# Editing a minibinder against signal peptidase I

The target was signal peptidase I from Chloroflexota, possibly a single domain of it.

Target sequence: MLNFQSLIIPFIKNFINILFFRKKYMIFKISEIHSNSMEPNFHEGNYYIVKKNSDTKKIKRFDVLVYFCKIHNLNHIKRVIGLPNEKLLFKGKEFFIDNKFIKTFSISDSIRLEFEIDNNSLFLLSDNLSLFGKSCDSIKNGPIEKENIIGFII

Starting binder sequence: SDAEDEENDRFFEQFFKAQIENSGPSLEELEFLIRIYKAVAPTDPFARRILEALLARYRRLKAEQQ

Computed backbone of the complex, before any changes:
């Protein structure tokens, strides 16, 4: 028999949260304008539940968030890669934070990029690595200020 | 605003109705959710509409057990 808690808790949690706390949540639809930037993990035309940002939210690396992009005057969906006060190094295909290896990205060879993230900003990337530095990400536009965060995909 | 809340409720309704049909909660999950939603449904039209979908799915799964 499968673990009852593992089957019940993940599915039921959303139904309970929306029943009692739905004002803390919203729906975000990935439209044609937002296109394929989060492929293969998030798909155009699909709806996703977003927990609205709050002062008590502890932002974790690899959270998926929705933020307001002042450059395009639109909400974008991206993944948190760098947290406040971190030094990021992209070397070859490897990614380091404060000199610690984190993971390998499937990007072009022979890059070397460094970023320092201030205490009020996050470093964001698209999941679709063919858009690395080409989408409205932190490679192209630098870190994003936390005040622009709308919420987090749950 | 009230308009944003109503739009938000419509999107949640569509989303959860699809989850009930496509992801297929177990009979145990349906029984639990039906109990909880039934308690709130008298005072919350959103809860009532989700409850109706939960009950419809539950009845279909029960009929399939024959």
């Amino acid at each position: 028999m499968l673990n009852f808690q593992s089957l019940i808790i993940p599915f039921i949690k959303n139904f309970i949260n929306i029943l009692f706390f739905r004002k803390k949540y919203m729906i975000f639809k990935i439209s044609e304008i937002h296109s394929n930037s989060m492929e293969p993990n998030f798909h155009e035309g699909n709806y996703y539940i977003v927990k609205k940002n709050s002062d008590t939210k502890k932002i974790k690396r690899f959270d998926v968030l929705v933020y307001f992009c002042k450059i395009h005057n639109l909400n974008h969906i991206k993944r948190v890669i760098g947290l406040p006060n971190e030094k990021l190094l992209f070397k070859g295909k490897e990614f380091f934070i404060d000199n610690k290896f984190i993971k390998t990205f499937s990007i072009s060879d022979s890059i070397r990029l460094e970023f320092e993230i201030d205490n009020n900003s996050l470093f964001l990337l698209s999941d679709n690595l063919s858009l690395f530095g080409k989408s409205c990400d932190s490679i192209k536009n630098g870190p994003i200020e936390k005040e622009n965060i709308i919420g987090f995909i749950i | 605003s009230d308009a944003e809340d109503e739009e938000n409720d419509r999107f949640f309704e569509q989303f959860f109705k699809a989850q009930i049909e496509n992801s297929g909660p177990s009979l145990e999950e349906l029984e639990f959710l039906i109990r909880i939603y039934k308690a709130v449904a008298p005072t919350d039209p959103f809860a009532r509409r989700i409850l109706e979908a939960l009950l419809a799915r539950y009845r279909r799964l029960k009929a399939e057990q024959q």

Every structure and every effect on binding described here came from computation, so each is a plausible estimate and none is a measurement.

1. After F15Y, E28D and F46E, predicted binding was far worse than that of the starting design, which was retained. Binder F15 had rested against target Y47 and I49, binder F46 against target I18 and R22, and binder E28 had only grazed target F4. The variant could not be placed reliably. Adding polar groups at two largely hydrophobic contacts may have been costly, but no single edit could be blamed.

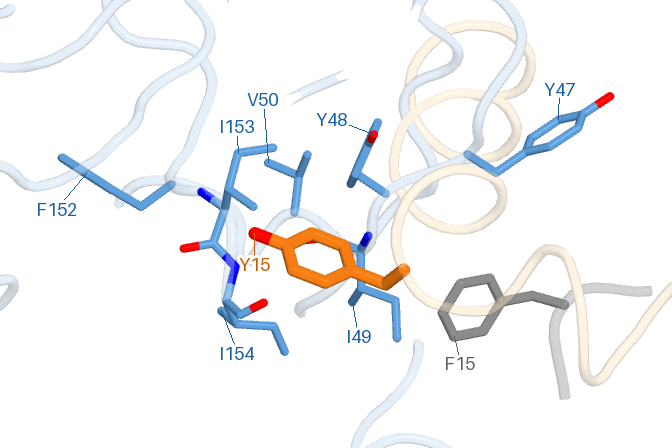
F15Y, overlaid on the earlier pose near target Y47 and I49, with the old side chain in gray, the new one in orange and target residues in blue. Each close-up shows one of several predicted models, with close polar atoms joined by dashes; only those that persist from model to model count as bonds in the text.

2. With F11E and F16L, predicted affinity improved. Binder F11 had hardly reached target I27, whereas the glutamate settled against it. The smaller binder L16 kept the phenylalanine's contacts with target N14, F15 and I18. Nearby, binder F15 gained target N14 and I18, and binder Q19 gained target F15, although binder N8 lost its hydrogen bond to the backbone of target Y25. Removing bulk may have let the first helix sit more snugly. Both edits were carried forward.

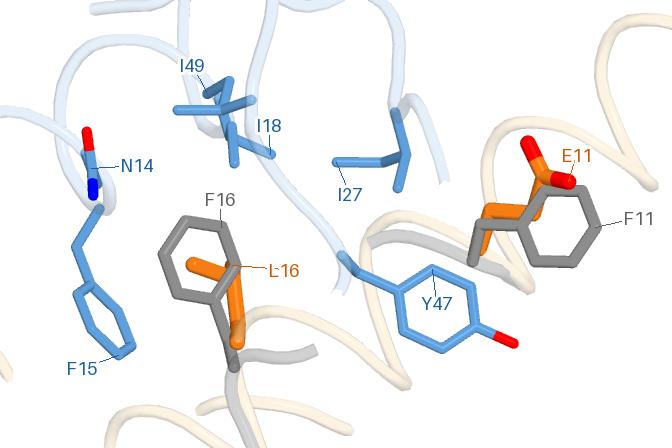
F16L and F11E, with target N14, F15, I18 and I27.

3. With D9W, L16F and P25L, the complex was predicted to be less stable than with the best design so far. Binder W9 lay against target I18 and R22, replacing a salt bridge to R22. The restored binder F16 missed target N14, and binder L25 touched target I12 where the proline had touched F11. The salt bridge from binder D5 to target K23 also disappeared. The result fitted a preference for leucine at binder position 16 without isolating it, and the edits were dropped.

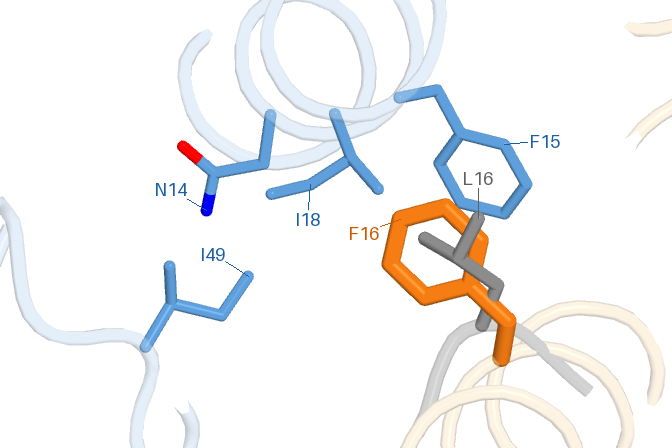
L16F, with target N14, F15 and I18.

4. Following I20V, E29D and L33S, the modelled complex showed essentially unchanged binding. Binder V20 still met target F15, and binder D29 kept target F11 and I12 while losing I8. Binder S33 only skimmed target F11, I12 and F15, which the leucine had covered. New hydrogen bonds from binder N8 to the target backbone at R22 and Y25 may have offset the thinner packing. The edits were not kept.

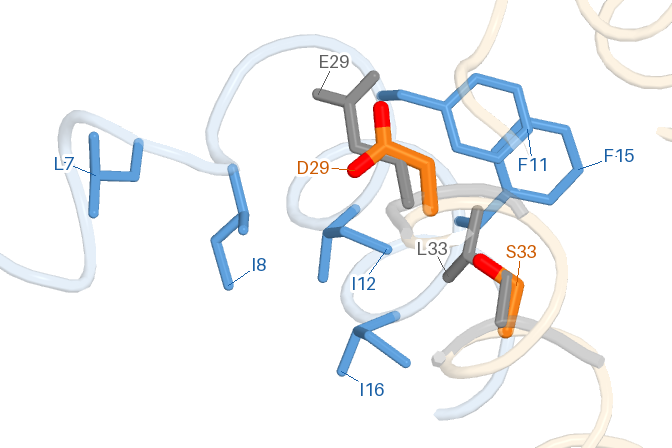
E29D and L33S, with target I8, F11, I12 and F15.

5. The form carrying F12K, L33A and Y37E performed worse in the prediction than the best design so far. Binder F12 had spread across target I18, R22, Y25, M26 and I27. Lysine made hydrogen bonds to the backbone of target R22 and Y25 but gave up the packing against Y25 and M26. Binder A33 reached only target F15, and binder E37 stayed beside target F15 and L19 without the tyrosine's hydrogen bond to the F15 backbone. Charged side chains seemed poor substitutes for these aromatic rings, and the set was discarded.

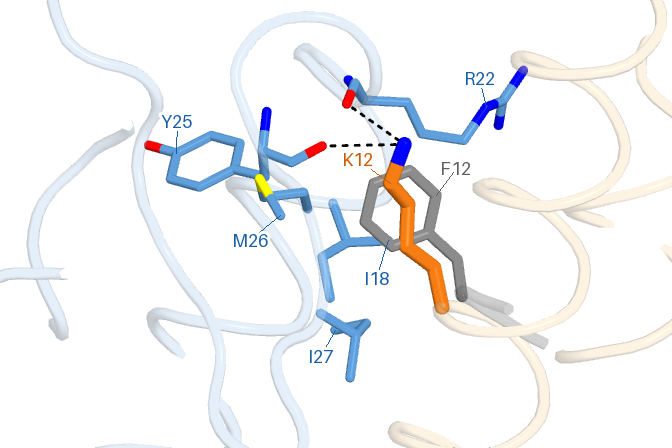
F12K, with target I18, R22, Y25, M26 and I27.

6. Applied to the best design so far, D5E, P25A and E29D were roughly neutral for predicted binding. Binder E5 merely brushed target K23, where the aspartate had formed a salt bridge. In the loop, binder A25 preserved the contact with target F11, while the shorter binder D29 held target I12 and let go of I8 and F11. These lost contacts apparently mattered little, and the design stayed as it was.

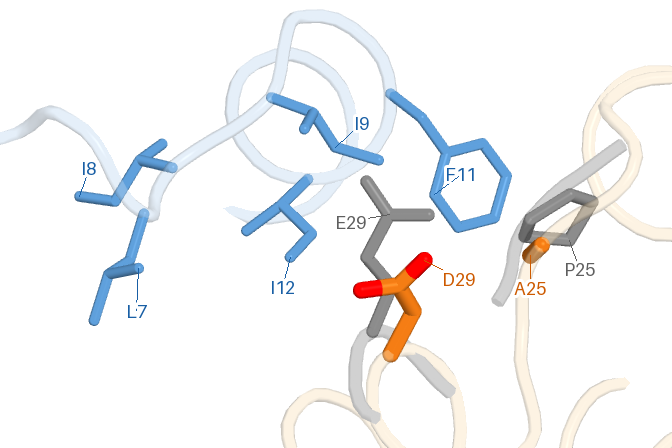
E29D and P25A, with target I8, F11 and I12.

7. After D9H, E29D and V40I, computed binding was on par with that of the best design so far. Binder H9 replaced the salt bridge to target R22 with a hydrogen bond, suggesting that a negative charge was dispensable there. Binder D29 again lost target I8, and binder I40 met target L19 and F20 just as valine had. Elsewhere, binder L54 gained target F15, and binder D5 lost its salt bridge to target K23. None of the edits was adopted.

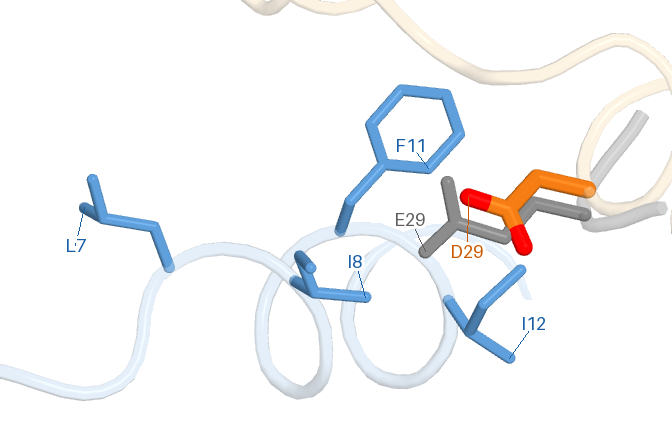
E29D, with target L7, I8, F11 and I12.

8. With F15L, F46W and I50F, predicted affinity fell. Binder L15 retained target I27 and I49 but lost N14, I18 and Y47, all within reach of the phenylalanine. On the third helix, binder W46 added target L19, and binder F50 remained against target F15. Binder E29 and L33 both lost target F11. The larger rings may have shifted the fit, or failed to make up for the smaller side chain at position 15. The edits were set aside.

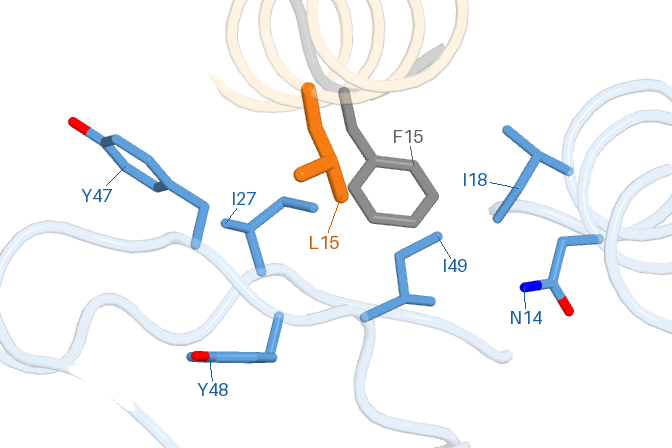
F15L, with target N14, I18, I27, Y47 and I49.

9. Once the binder acquired F15L, Y37W and D44M, the complex was expected to be far less stable, and the edits were rejected. No dependable pose emerged, leaving only the old contacts as clues. The edits removed binder F15's ring from beside target Y47 and I49, the Y37 hydroxyl that bonded to the target F15 backbone, and the D44 charge that paired with target R22. Any of these losses could have contributed.

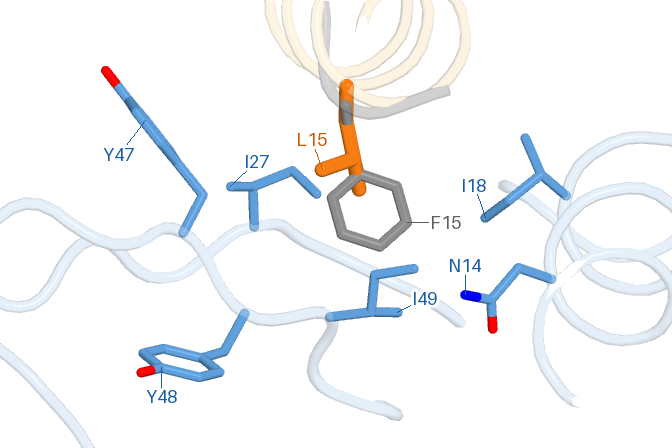
F15L, shown among target I27, Y47, Y48 and I49.

10. Following E29R, I36L and A47M, the complex showed severely impaired binding in the prediction, and its arrangement was uncertain. Binder E29 had lain against target I8, F11 and I12, binder I36 against target I16 and F20, and binder A47 at the edge of target L19. Longer side chains at 29 and 47, or different branching at 36, might have spoiled the fit against the target helix, but the contacts could not settle this. Nothing was carried forward.

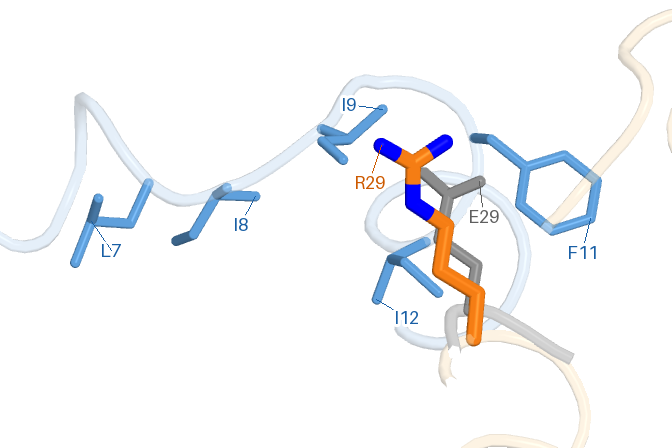
E29R, with target I8, F11 and I12.

11. The form with D9N, P25A and E28S was predicted to outperform the best design so far, and it took that place. Binder N9 made a hydrogen bond to target R22 instead of a salt bridge, and binder A25 kept target F11. Neither residue at binder position 28 touched the target consistently, and binder E29 lost target F11. The contacts did not explain the gain. Two negative charges were removed, though whether that helped was not isolated.

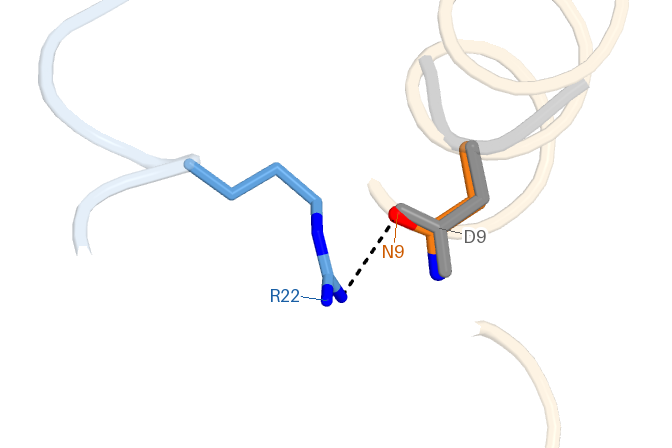
D9N, with target R22.

12. Applied to this new design, D5S, F12G and A25Q strongly disfavored predicted binding and were dropped. Binder D5 had paired with target K23, binder A25 had touched target F11, and binder F12 had spanned target I18 and R22 in the helix and Y25 through I27 in the strand. The variant had no trustworthy placement. Glycine removes that whole aromatic surface and tends to destabilize helices, making F12G a likely but unproven cause.

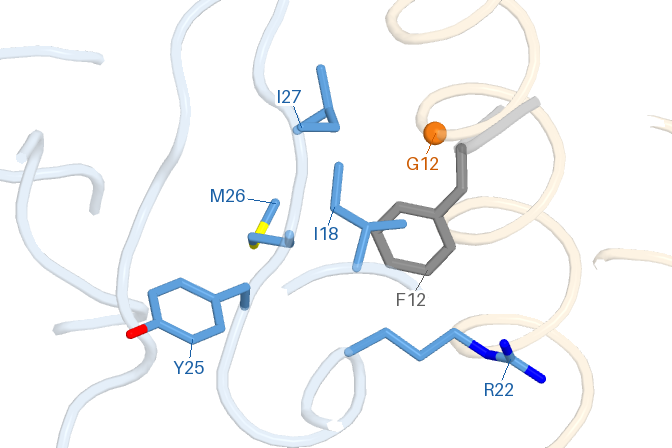
F12G, with target I18, R22, Y25, M26 and I27.

13. After F12Q, L16I and D44E, modelled binding was far worse than that of the best design so far, and the new contacts could not be read with confidence. Glutamine put a polar group in place of binder F12's broadly engaged ring. Isoleucine changed the branching where binder L16 had met target F15 and I18, and glutamate lengthened the binder side chain paired with target R22. The edits were discarded, with another replacement of F12 having accompanied a decline.

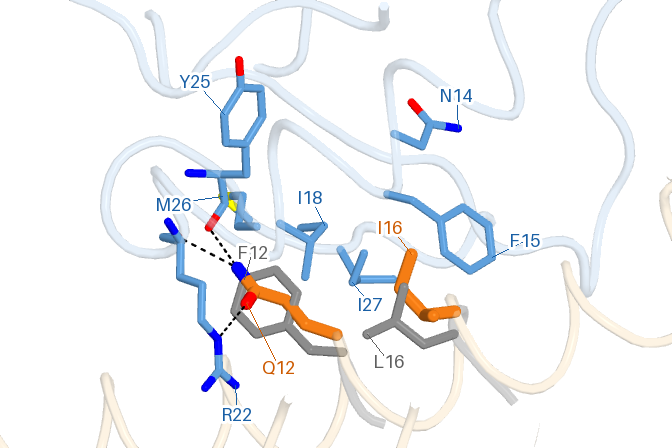
F12Q and L16I, with target F15, I18, R22, Y25 and I27.

14. With D5E, E29D and I50M, computed affinity improved, and all three edits were kept. Binder E5 gave up the salt bridge to target K23 and just grazed K52, binder D29 stayed on target I12, and binder M50 made no lasting contact where isoleucine had met target F15. Binder N8 gained a hydrogen bond to the target I27 backbone, and binder F12 reached target I49. Meanwhile, binder E11 loosened from target I27, and binder F15 left target N14 and I18. The first helix may have settled better against the target's strands. D5E and E29D had been part of a neutral set in trial 6, hinting at a role for I50M, but in a different background.

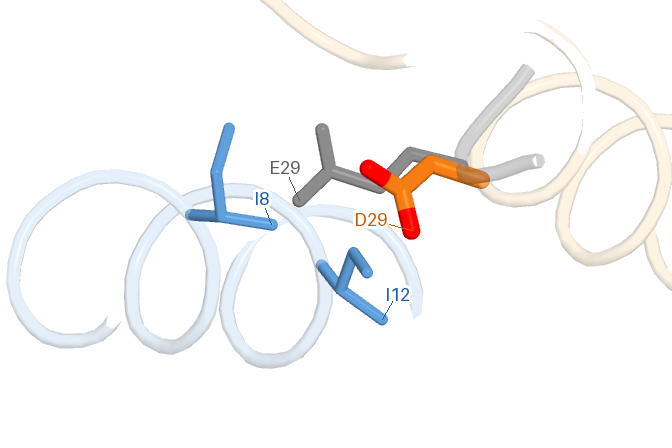
E29D, with target I8 and I12.

15. With N9F and L33Y added, the complex was predicted to be much less stable, and neither edit was retained. Phenylalanine could not supply binder N9's side-chain hydrogen bond to target R22, and tyrosine put a larger ring where binder L33 had nestled against target F11 and F15. Since serine had been tolerated at 33 in trial 4, crowding seemed more plausible than a need for leucine, though there was no reliable pose to check.

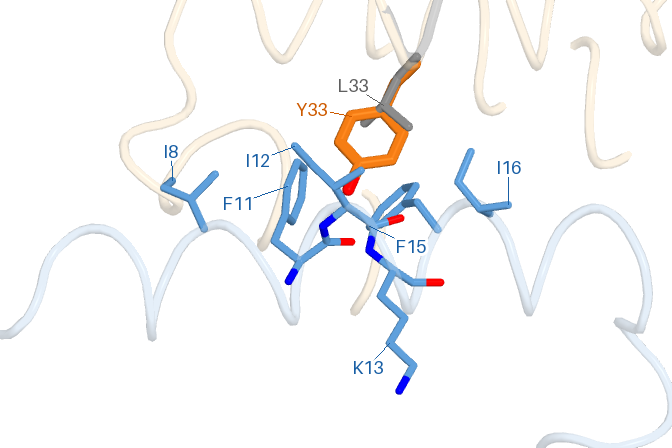
L33Y, overlaid on the earlier pose near target F11, I12 and F15.

16. Following E11D, G24P and Y37L, the modelled complex showed greatly impaired binding, and the edits were dropped. Binder D11 lay against target I27, and binder P24 lacked the glycine's faint contact with target I8. Binder L37 kept target L19 but lost both the packing and the backbone hydrogen bond at target F15. Binder N8 lost its bond to target I27 and binder F12 lost target I49, while binder F15 regained target N14 and I18. The missing tyrosine was a plausible cause, though not an isolated one.

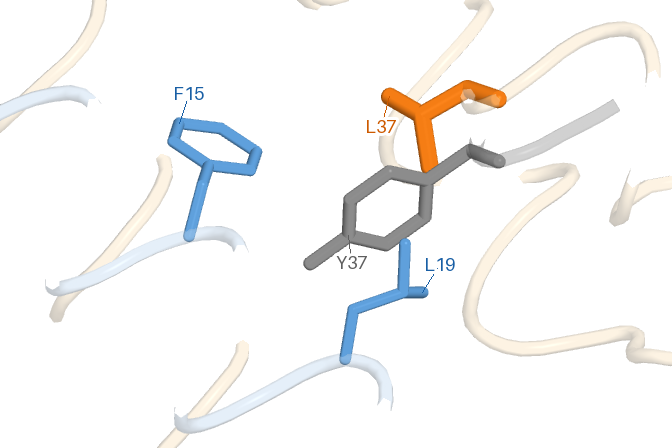
Y37L, with target F15 and L19.

The best design overall came from trial 14 and carried D5E, D9N, F11E, F16L, P25A, E28S, E29D and I50M. It was predicted to bind far better than the start, with a confidently modelled interface.

Final binder sequence: SDAEEEENNREFEQFLKAQIENSGASLSDLEFLIRIYKAVAPTDPFARRMLEALLARYRRLKAEQQ

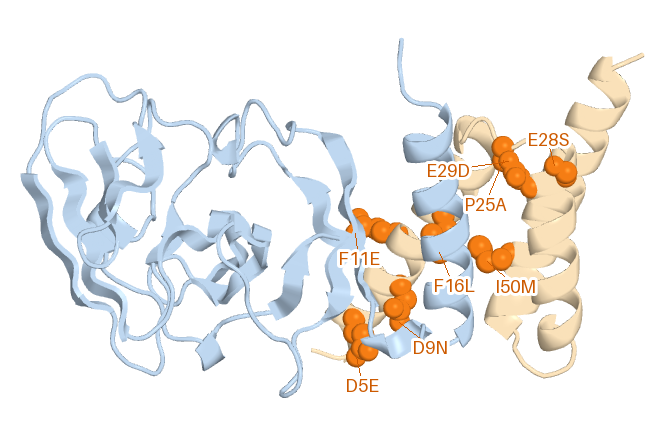
The final complex, with the target in pale blue, the binder in pale orange and side chains that differ from the start as orange spheres.

The predictions favored a mostly hydrophobic binder face covering the target helix from F11 to R22 and the adjoining strands. On the binder's first helix, that meant phenylalanine at 12, bridging target helix and strands, phenylalanine at 15, against target I27, Y47 and I49, and probably leucine at 16. On the second helix, they favored tyrosine at 37, which combined packing with a hydrogen bond to the target backbone. Binder F32, I36 and V40 covered target I12, I16, L19 and F20, while binder F46 met target I18 and R22. Every variant that replaced binder F12, F15, Y37 or F46 fared worse, although always alongside other edits.

Around that core, the predictions favored modest side chains on the binder: asparagine at 8 for the target backbone, a hydrogen-bonding partner for target R22 at 9, and short residues such as alanine at 25 and aspartate at 29. The salt bridges from binder positions 5 and 9 appeared dispensable. The changes to avoid, by these predictions, were replacing the core aromatics with charged, polar or smaller residues, and probably placing large hydrophobic rings at 9 or 33.